An exposed strand edge offers backbone hydrogen bonds, but water satisfies those too, so a binder must also fit the mixture of oily and charged side chains around it. That is the problem posed by this DUF2750 domain-containing protein from Gammaproteobacteria.

The target sequence is: MATSNETRWELFVQEVAEHGLVWTIEKDGQFVTSNNRHGTKCFPWWSSRERVIAQINQVPAYTGYIQSGYEWRTFLDEWVPSLRQAKCLLGVNYSGKTNVGLDLPIDEVINAVKMARSNLG

The starting 77-residue minibinder is: RELLRRLLRRLYPEADRIEIEEDEDGDFLVRVYYNGELVSIYYLDGDGIYHFEIMRADDLPLSEEFRRRILERRRRR

Co-folded model of the target and the binder:
């Protein structure tokens, strides 16, 4: 299936709302970030373990890093305040060898997931 | 390779180590270190230059307990 940004976004919201987990990559307290075209730091997150593992296997810069999953509550309570203070965007479901994906404001992602979670339940 | 090393030295004159690795496809993976710590990674292929920066748990404004939890995970994996 071709992965458009609309599909990346929809799957992120759906999967995080359904499973309550978000994933990133790490090694020994190190996290790999990128910058958008305006120089803003983008911290990458994936909506499933399988997605993040696929990226570790495809992206040379991720060599030696491992997947790290966090419960949604932990993401909200611990990661979000830190990411706000660091003025990061969230990289959402990056895919492919060159990490194609969406770089979105934290609140846009949080609000969409919160809305989807309330609808599930 | 020589052109890439020269450019990186201009961009990072204070780096104490710049590692350049060429893969089987002729692409380059570059690691830049300041004071023994990895700070940047570049990946260069025929289509572009992709820049990555390292953020560390020690430098993020995390709670102390959460930071400790992150750092302890490395012992298990």
């Amino acid at each position: 299936m071709a992965t458009s940004n609309e599909t990346r976004w929809e799957l992120f919201v759906q999967e995080v709302a359904e499973h309550g987990l978000v994933w990133t990559i790490e090694k020994d307290g190190q996290f790999v970030t990128s910058n958008n075209r305006h120089g803003t730091k983008c911290f990458p997150w994936w909506s499933s373990r399988e997605r993040v593992i696929a990226q570790i296997n495809q992206v040379p810069a991720y060599t030696g890093y491992i997947q790290s999953g966090y419960e949604w509550r932990t993401f909200l309570d611990e990661w979000v305040p830190s990411l706000r203070q660091a003025k990061c965007l969230l990289g959402v479901n990056y895919s492919g060898k060159t990490n194609v994906g969406l770089d979105l404001p934290i609140d846009e992602v949080i609000n969409a997931v919160k809305m989807a979670r309330s609808n599930l339940g | 390779r020589e052109l890439l090393r020269r450019l990186l030295r201009r961009l990072y004159p204070e780096a104490d180590r710049i590692e350049i690795e060429e893969d089987e496809d002729g692409d380059f993976l570059v690691r830049v270190y300041y004071n023994g710590e990895l700070v940047s990674i570049y990946y260069l292929d025929g289509d572009g230059i992709y820049h990555f920066e390292i953020m560390r748990a020690d430098d993020l404004p995390l709670s102390e307990e959460f930071r400790r939890r992150i750092l302890e995970r490395r012992r298990r994996r």

All structures and outcomes here are computed from modelled interfaces, not measured. Substitutions are always in the binder, whose fourth strand pairs with target F31 and T33.

## Mutant 1

Y43K replaces a strand tyrosine touching target P60 and K97, and I70Y a helix residue against target F31. If tested, the pair should come out far behind the starting design. No reliable complex emerges; charge repulsion or crowding could be responsible.

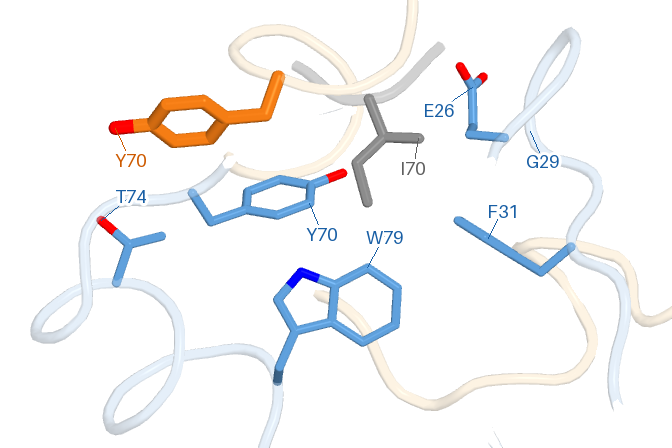
I70Y near target F31 and Y70, with the old side chain gray, the new orange and target residues blue. Dashes in these pictures mark polar contacts in a single prediction; only those that persist from model to model count as bonds in the text.

## Mutant 2

D25W and P61Y alter loops, where only P61 meets the target, at S82 and Q85. Bearing both, the binder is predicted to bind with about unchanged strength. Tyrosine keeps those contacts, and W25 stays clear.

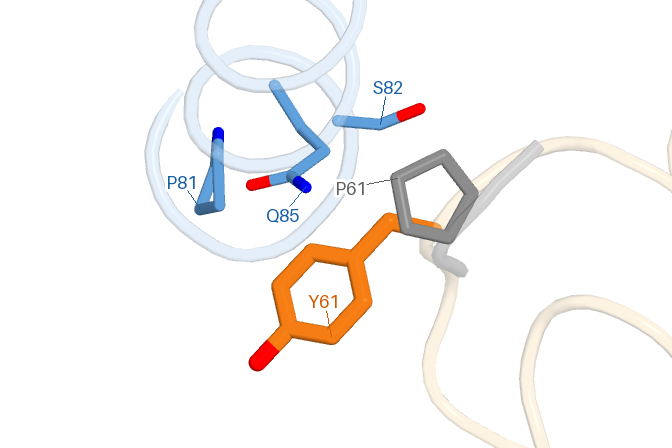
P61Y near target S82 and Q85.

## Mutant 3

F66W and I70P change the second helix, where F66 lies against target Y70, T74, E78 and W79. The complex is likely looser than with the starting design. Tryptophan reaches only target F31 and Y70, while proline loses F31 and probably distorts the helix.

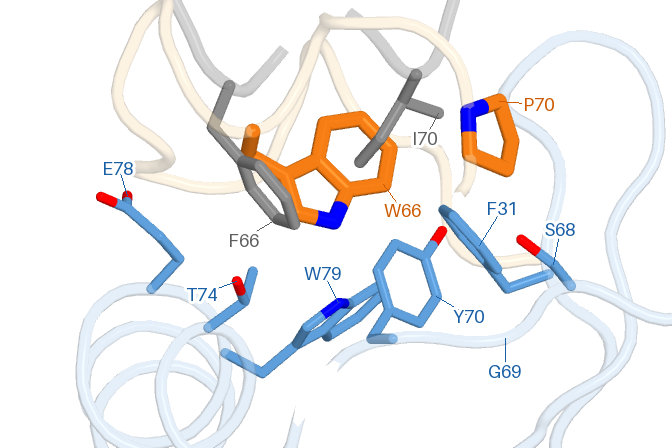
F66W and I70P near target F31, Y70 and W79.

## Mutant 4

H51L changes a residue grazing target T33 and S34; I70H replaces the isoleucine on target F31. If we introduce them, we expect looser binding. L51 remains peripheral, and H70 shifts to target Y70, suggesting that a polar ring covers F31 poorly.

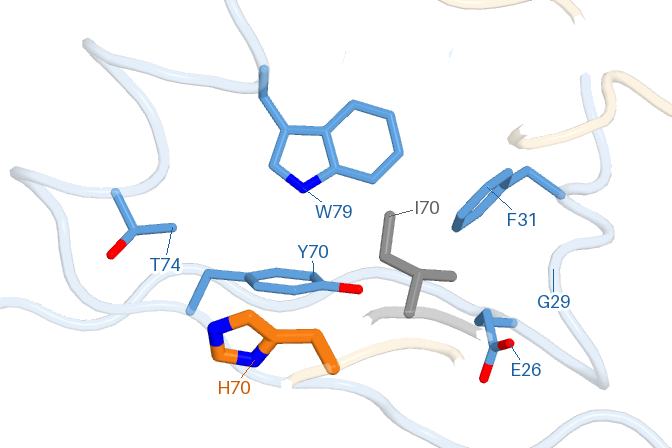
I70H near target F31 and Y70.

## Mutant 5

D25K, E53D, M55V and F66E come together. D25 is free, E53 bridges to target K41, M55 reaches target F43 and C88, and F66 sits among aromatics. This mutant should come out behind the starting design. Strand pairing and the bridge survive, but valine falls short and E66 touches only target E78. Lost nonpolar packing is the likely cost.

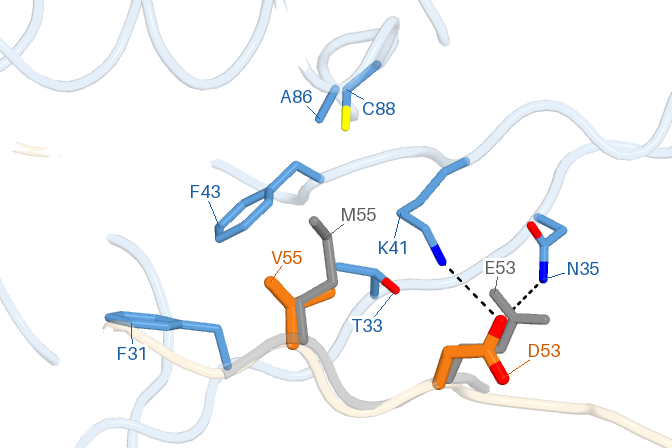
M55V and E53D near target T33, K41 and F43.

## Mutant 6

I41Q, Y43S, Y50W and E53L replace sheet residues touching target A61, P60, T98 and K41, respectively. So altered, the binder is predicted to bind far less strongly. It finds no dependable placement, perhaps because nonpolar packing and a salt bridge go together.

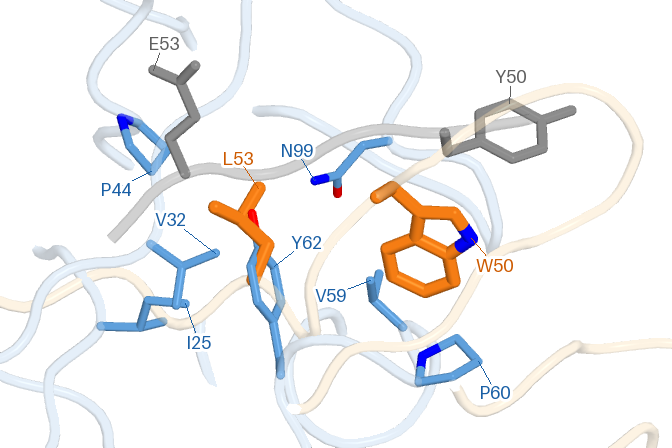
E53L and Y50W, overlaid on the earlier design's pose, with target V32, P60 and Y62.

## Mutant 7

Y12H changes a residue away from the target, and L62F a loop leucine just brushing target E78 and S82. The complex is likely tighter than with the starting design. F62 settles against both and target W79, plausibly filling space leucine left open; H12 stays clear. Both substitutions carry forward in the best design so far.

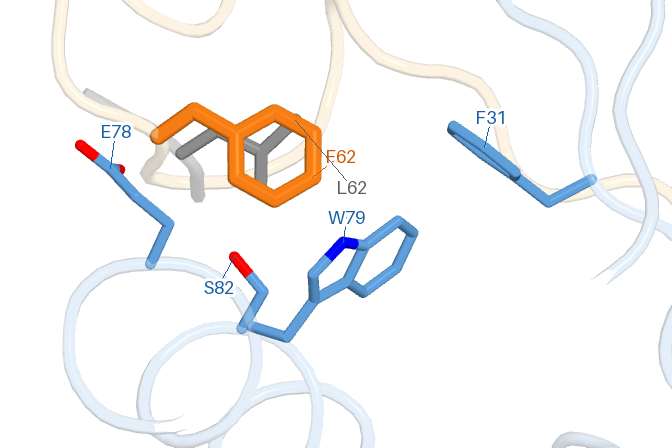
L62F near target E78, W79 and S82.

## Mutant 8

D27T, A57L, P61Y and F62Q replace residues contacting target K97, G29, S82 and W79, respectively. With these, we expect much looser binding than with the best design so far. L57 adds target F31, but T27 and Q62 lose hold. P61Y was tolerated earlier, so losing the F62 ring is a likelier cause.

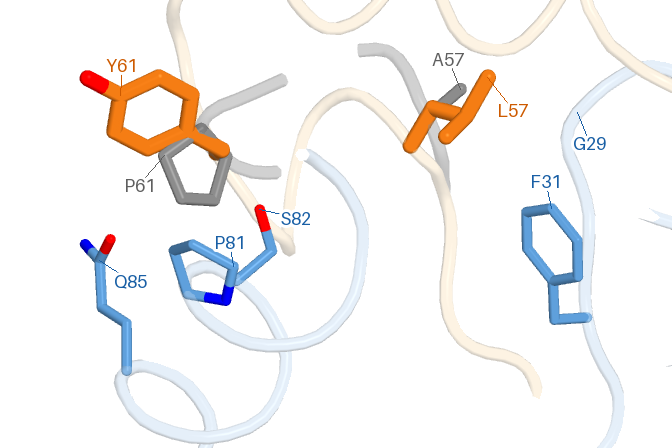
P61Y and A57L near target G29, F31 and S82.

## Mutant 9

H51E changes the histidine skimming target T33 to N35, and R74A an arginine against target D28. If tested, they should come out about level with the best design so far. A74 still touches D28, and E51 hydrogen-bonds to target N35, perhaps merely replacing bonds to water.

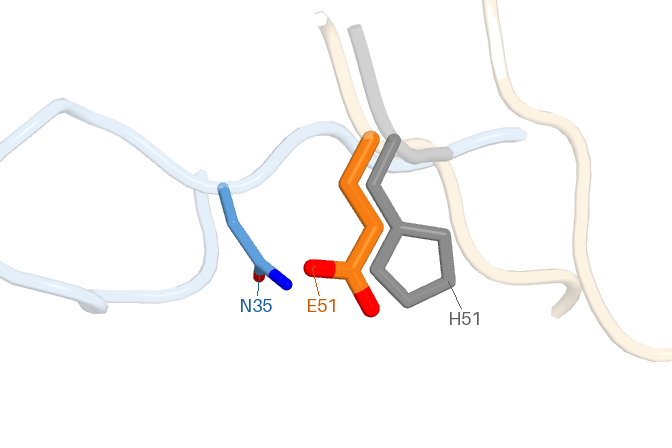
H51E beside target N35.

## Mutant 10

I41E, R56F, A57S and L60R replace residues on target A61, Q30, G29 and F31, respectively. Bearing these, the binder is predicted to bind far less strongly. No convincing complex forms; two new charges on nonpolar surfaces are a plausible cause.

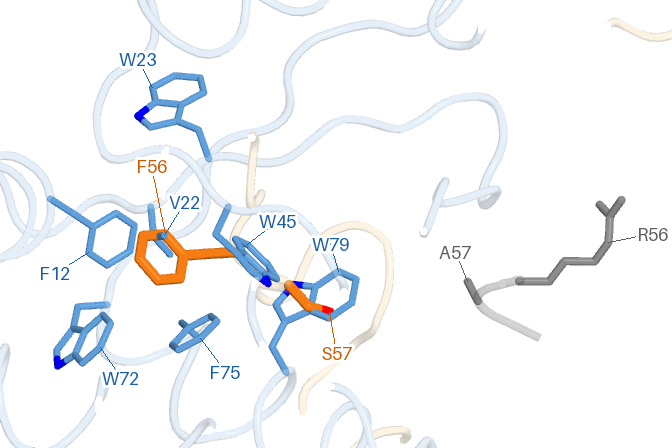
A57S and R56F, overlaid on the earlier design's pose, with target W23, W45 and W79.

## Mutant 11

I49V changes a noncontacting strand residue. A57V, L60M and P61G change the following loop, which touches target G29, F31, S82 and Q85. The complex is likely tighter than with the best design so far. M60 spans target F31, F43 and W79, V57 keeps its backbone bond, and G61 lets go. Binder R75 also gains target E26, S68 and Y70. Methionine's flexible reach may help, though no substitution is isolated. All four carry forward.

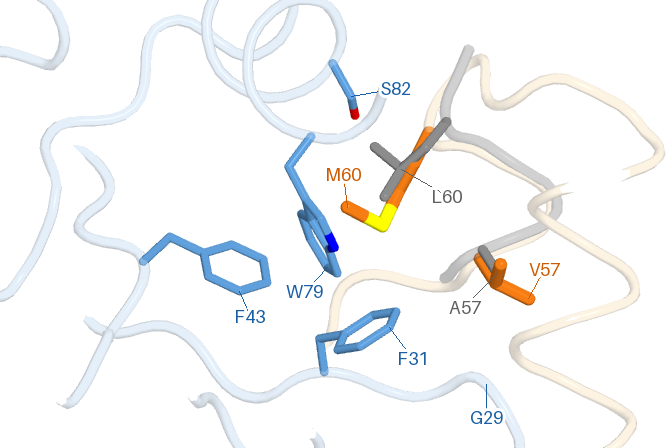
L60M and A57V near target G29, F31, F43 and W79.

## Mutant 12

H51S, I54L, I70L and R75H come next. H51 is peripheral, I54 lies on target Q30 and V32, I70 on target F31, and R75 bridges to target E26. If we introduce them, we expect looser binding. S51 bonds to target N35, but both leucines move to other partners and H75 loses the bridge. Isoleucine's shape and arginine's charge may both matter.

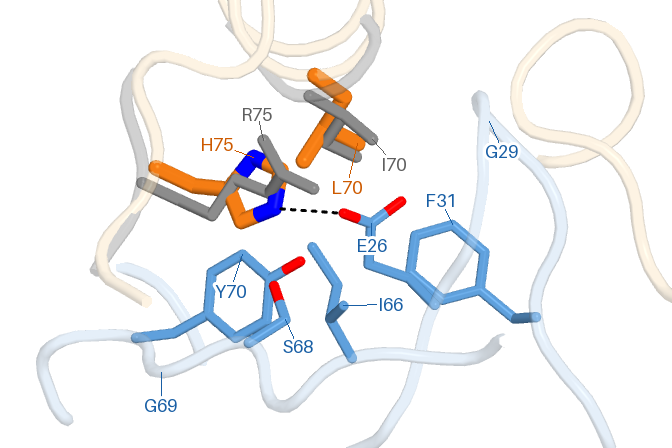
R75H and I70L near target E26, F31 and S68.

## Mutant 13

L8F and V39R lie outside the interface. R56P replaces a contact with target Q30, and R76G an arginine against target L21, W23, G69 and E71. This mutant should come out behind the best design so far. Proline scarcely reaches Q30 and glycine detaches, probably costing both packing and the E71 salt bridge.

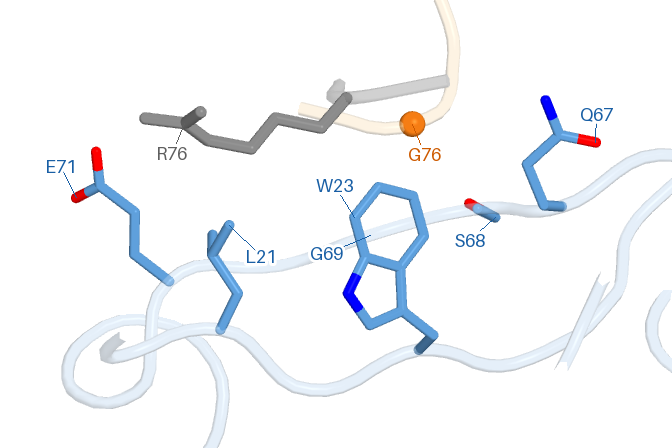
R76G near target L21, W23 and E71.

## Mutant 14

L29K and F66K replace residues on target P60 and the target Y70/W79 patch. With both lysines, the binder is predicted to bind far less strongly. Each hydrogen-bonds to the target's backbone, but K66 abandons the aromatics. Polar bonds apparently cannot repay the lost packing.

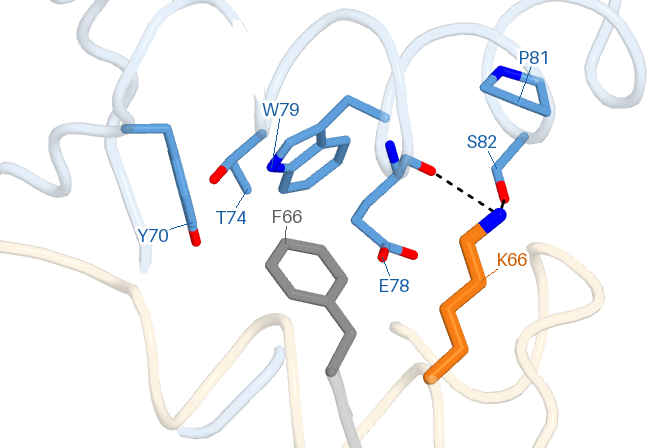
F66K near target Y70, E78 and W79.

## Mutant 15

I41V shortens the residue on target A61, and Y43R replaces the ring on target P60 and K97. The complex is likely much looser than with the best design so far. Valine retains A61, whereas arginine leaves P60 and only grazes K97. As with lysine and serine at this position, the missing ring is a reasonable suspect.

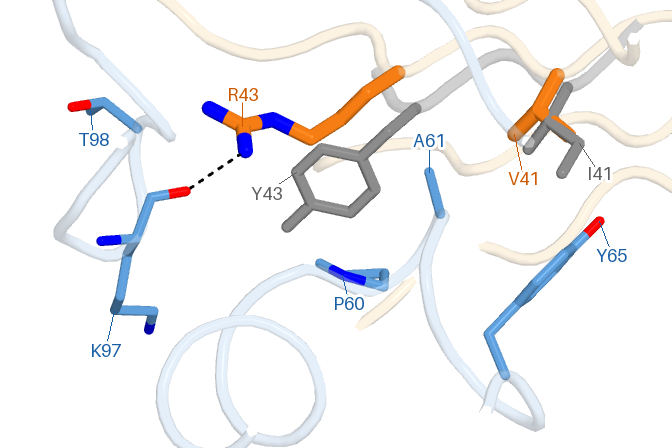
I41V and Y43R near target P60, A61 and K97.

## Mutant 16

R5L changes a noncontacting helix residue, and H51E again replaces the peripheral histidine. With these, we expect essentially steady binding. L5 stays clear, and E51 bonds to target N35 without evident benefit.

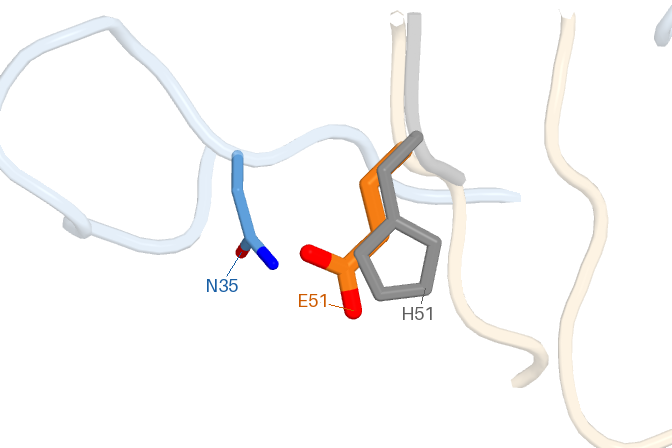
H51E beside target N35.

## Mutant 17

D45R reverses a charge with no steady target partner, alongside H51E at the interface's margin. If tested, they should come out about level with the best design so far. R45 touches target T98 and approaches the like-charged K97, which binder D27 and Y43 release. E51 again finds target N35. The K97 contacts thus seem dispensable, or their loss is offset.

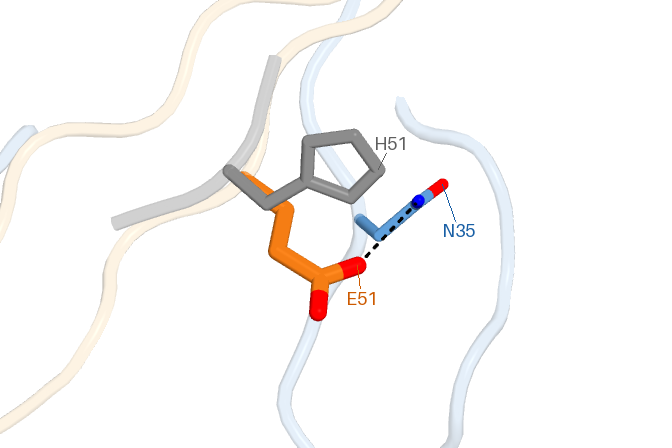
H51E beside target N35.

## The resulting design

Mutant 11 is the best overall, predicted to bind far more strongly than the start. It carries Y12H, I49V, A57V, L60M, P61G and L62F.

Its sequence is: RELLRRLLRRLHPEADRIEIEEDEDGDFLVRVYYNGELVSIYYLDGDGVYHFEIMRVDDMGFSEEFRRRILERRRRR

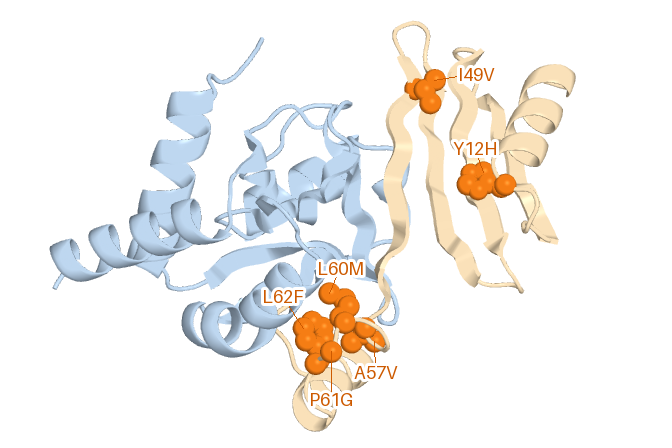
The final complex, with the target pale blue, the binder pale orange and side chains differing from the start as orange spheres.

The predictions favor a paired strand with nonpolar packing on both sides. Binder E53, M55 and V57 bond to the target backbone at T33, F31 and G29, with E53 also bridging to target K41. On one side, binder L29, I41, Y43 and F52 cover target P60 and A61, with the Y43 ring apparently important. On the other, the target's aromatics F31, F43, Y70 and W79 favor methionine at binder position 60, phenylalanine at 62 and 66, and isoleucine at 70. At the rim, binder R75 and R76 suit target E26 and E71.

The models disfavor charges on those nonpolar patches, loss of the rings, and replacement of I70, even by leucine, although each of these was tried only alongside other substitutions. Extra hydrogen bonds from binder position 51 bring no predicted gain.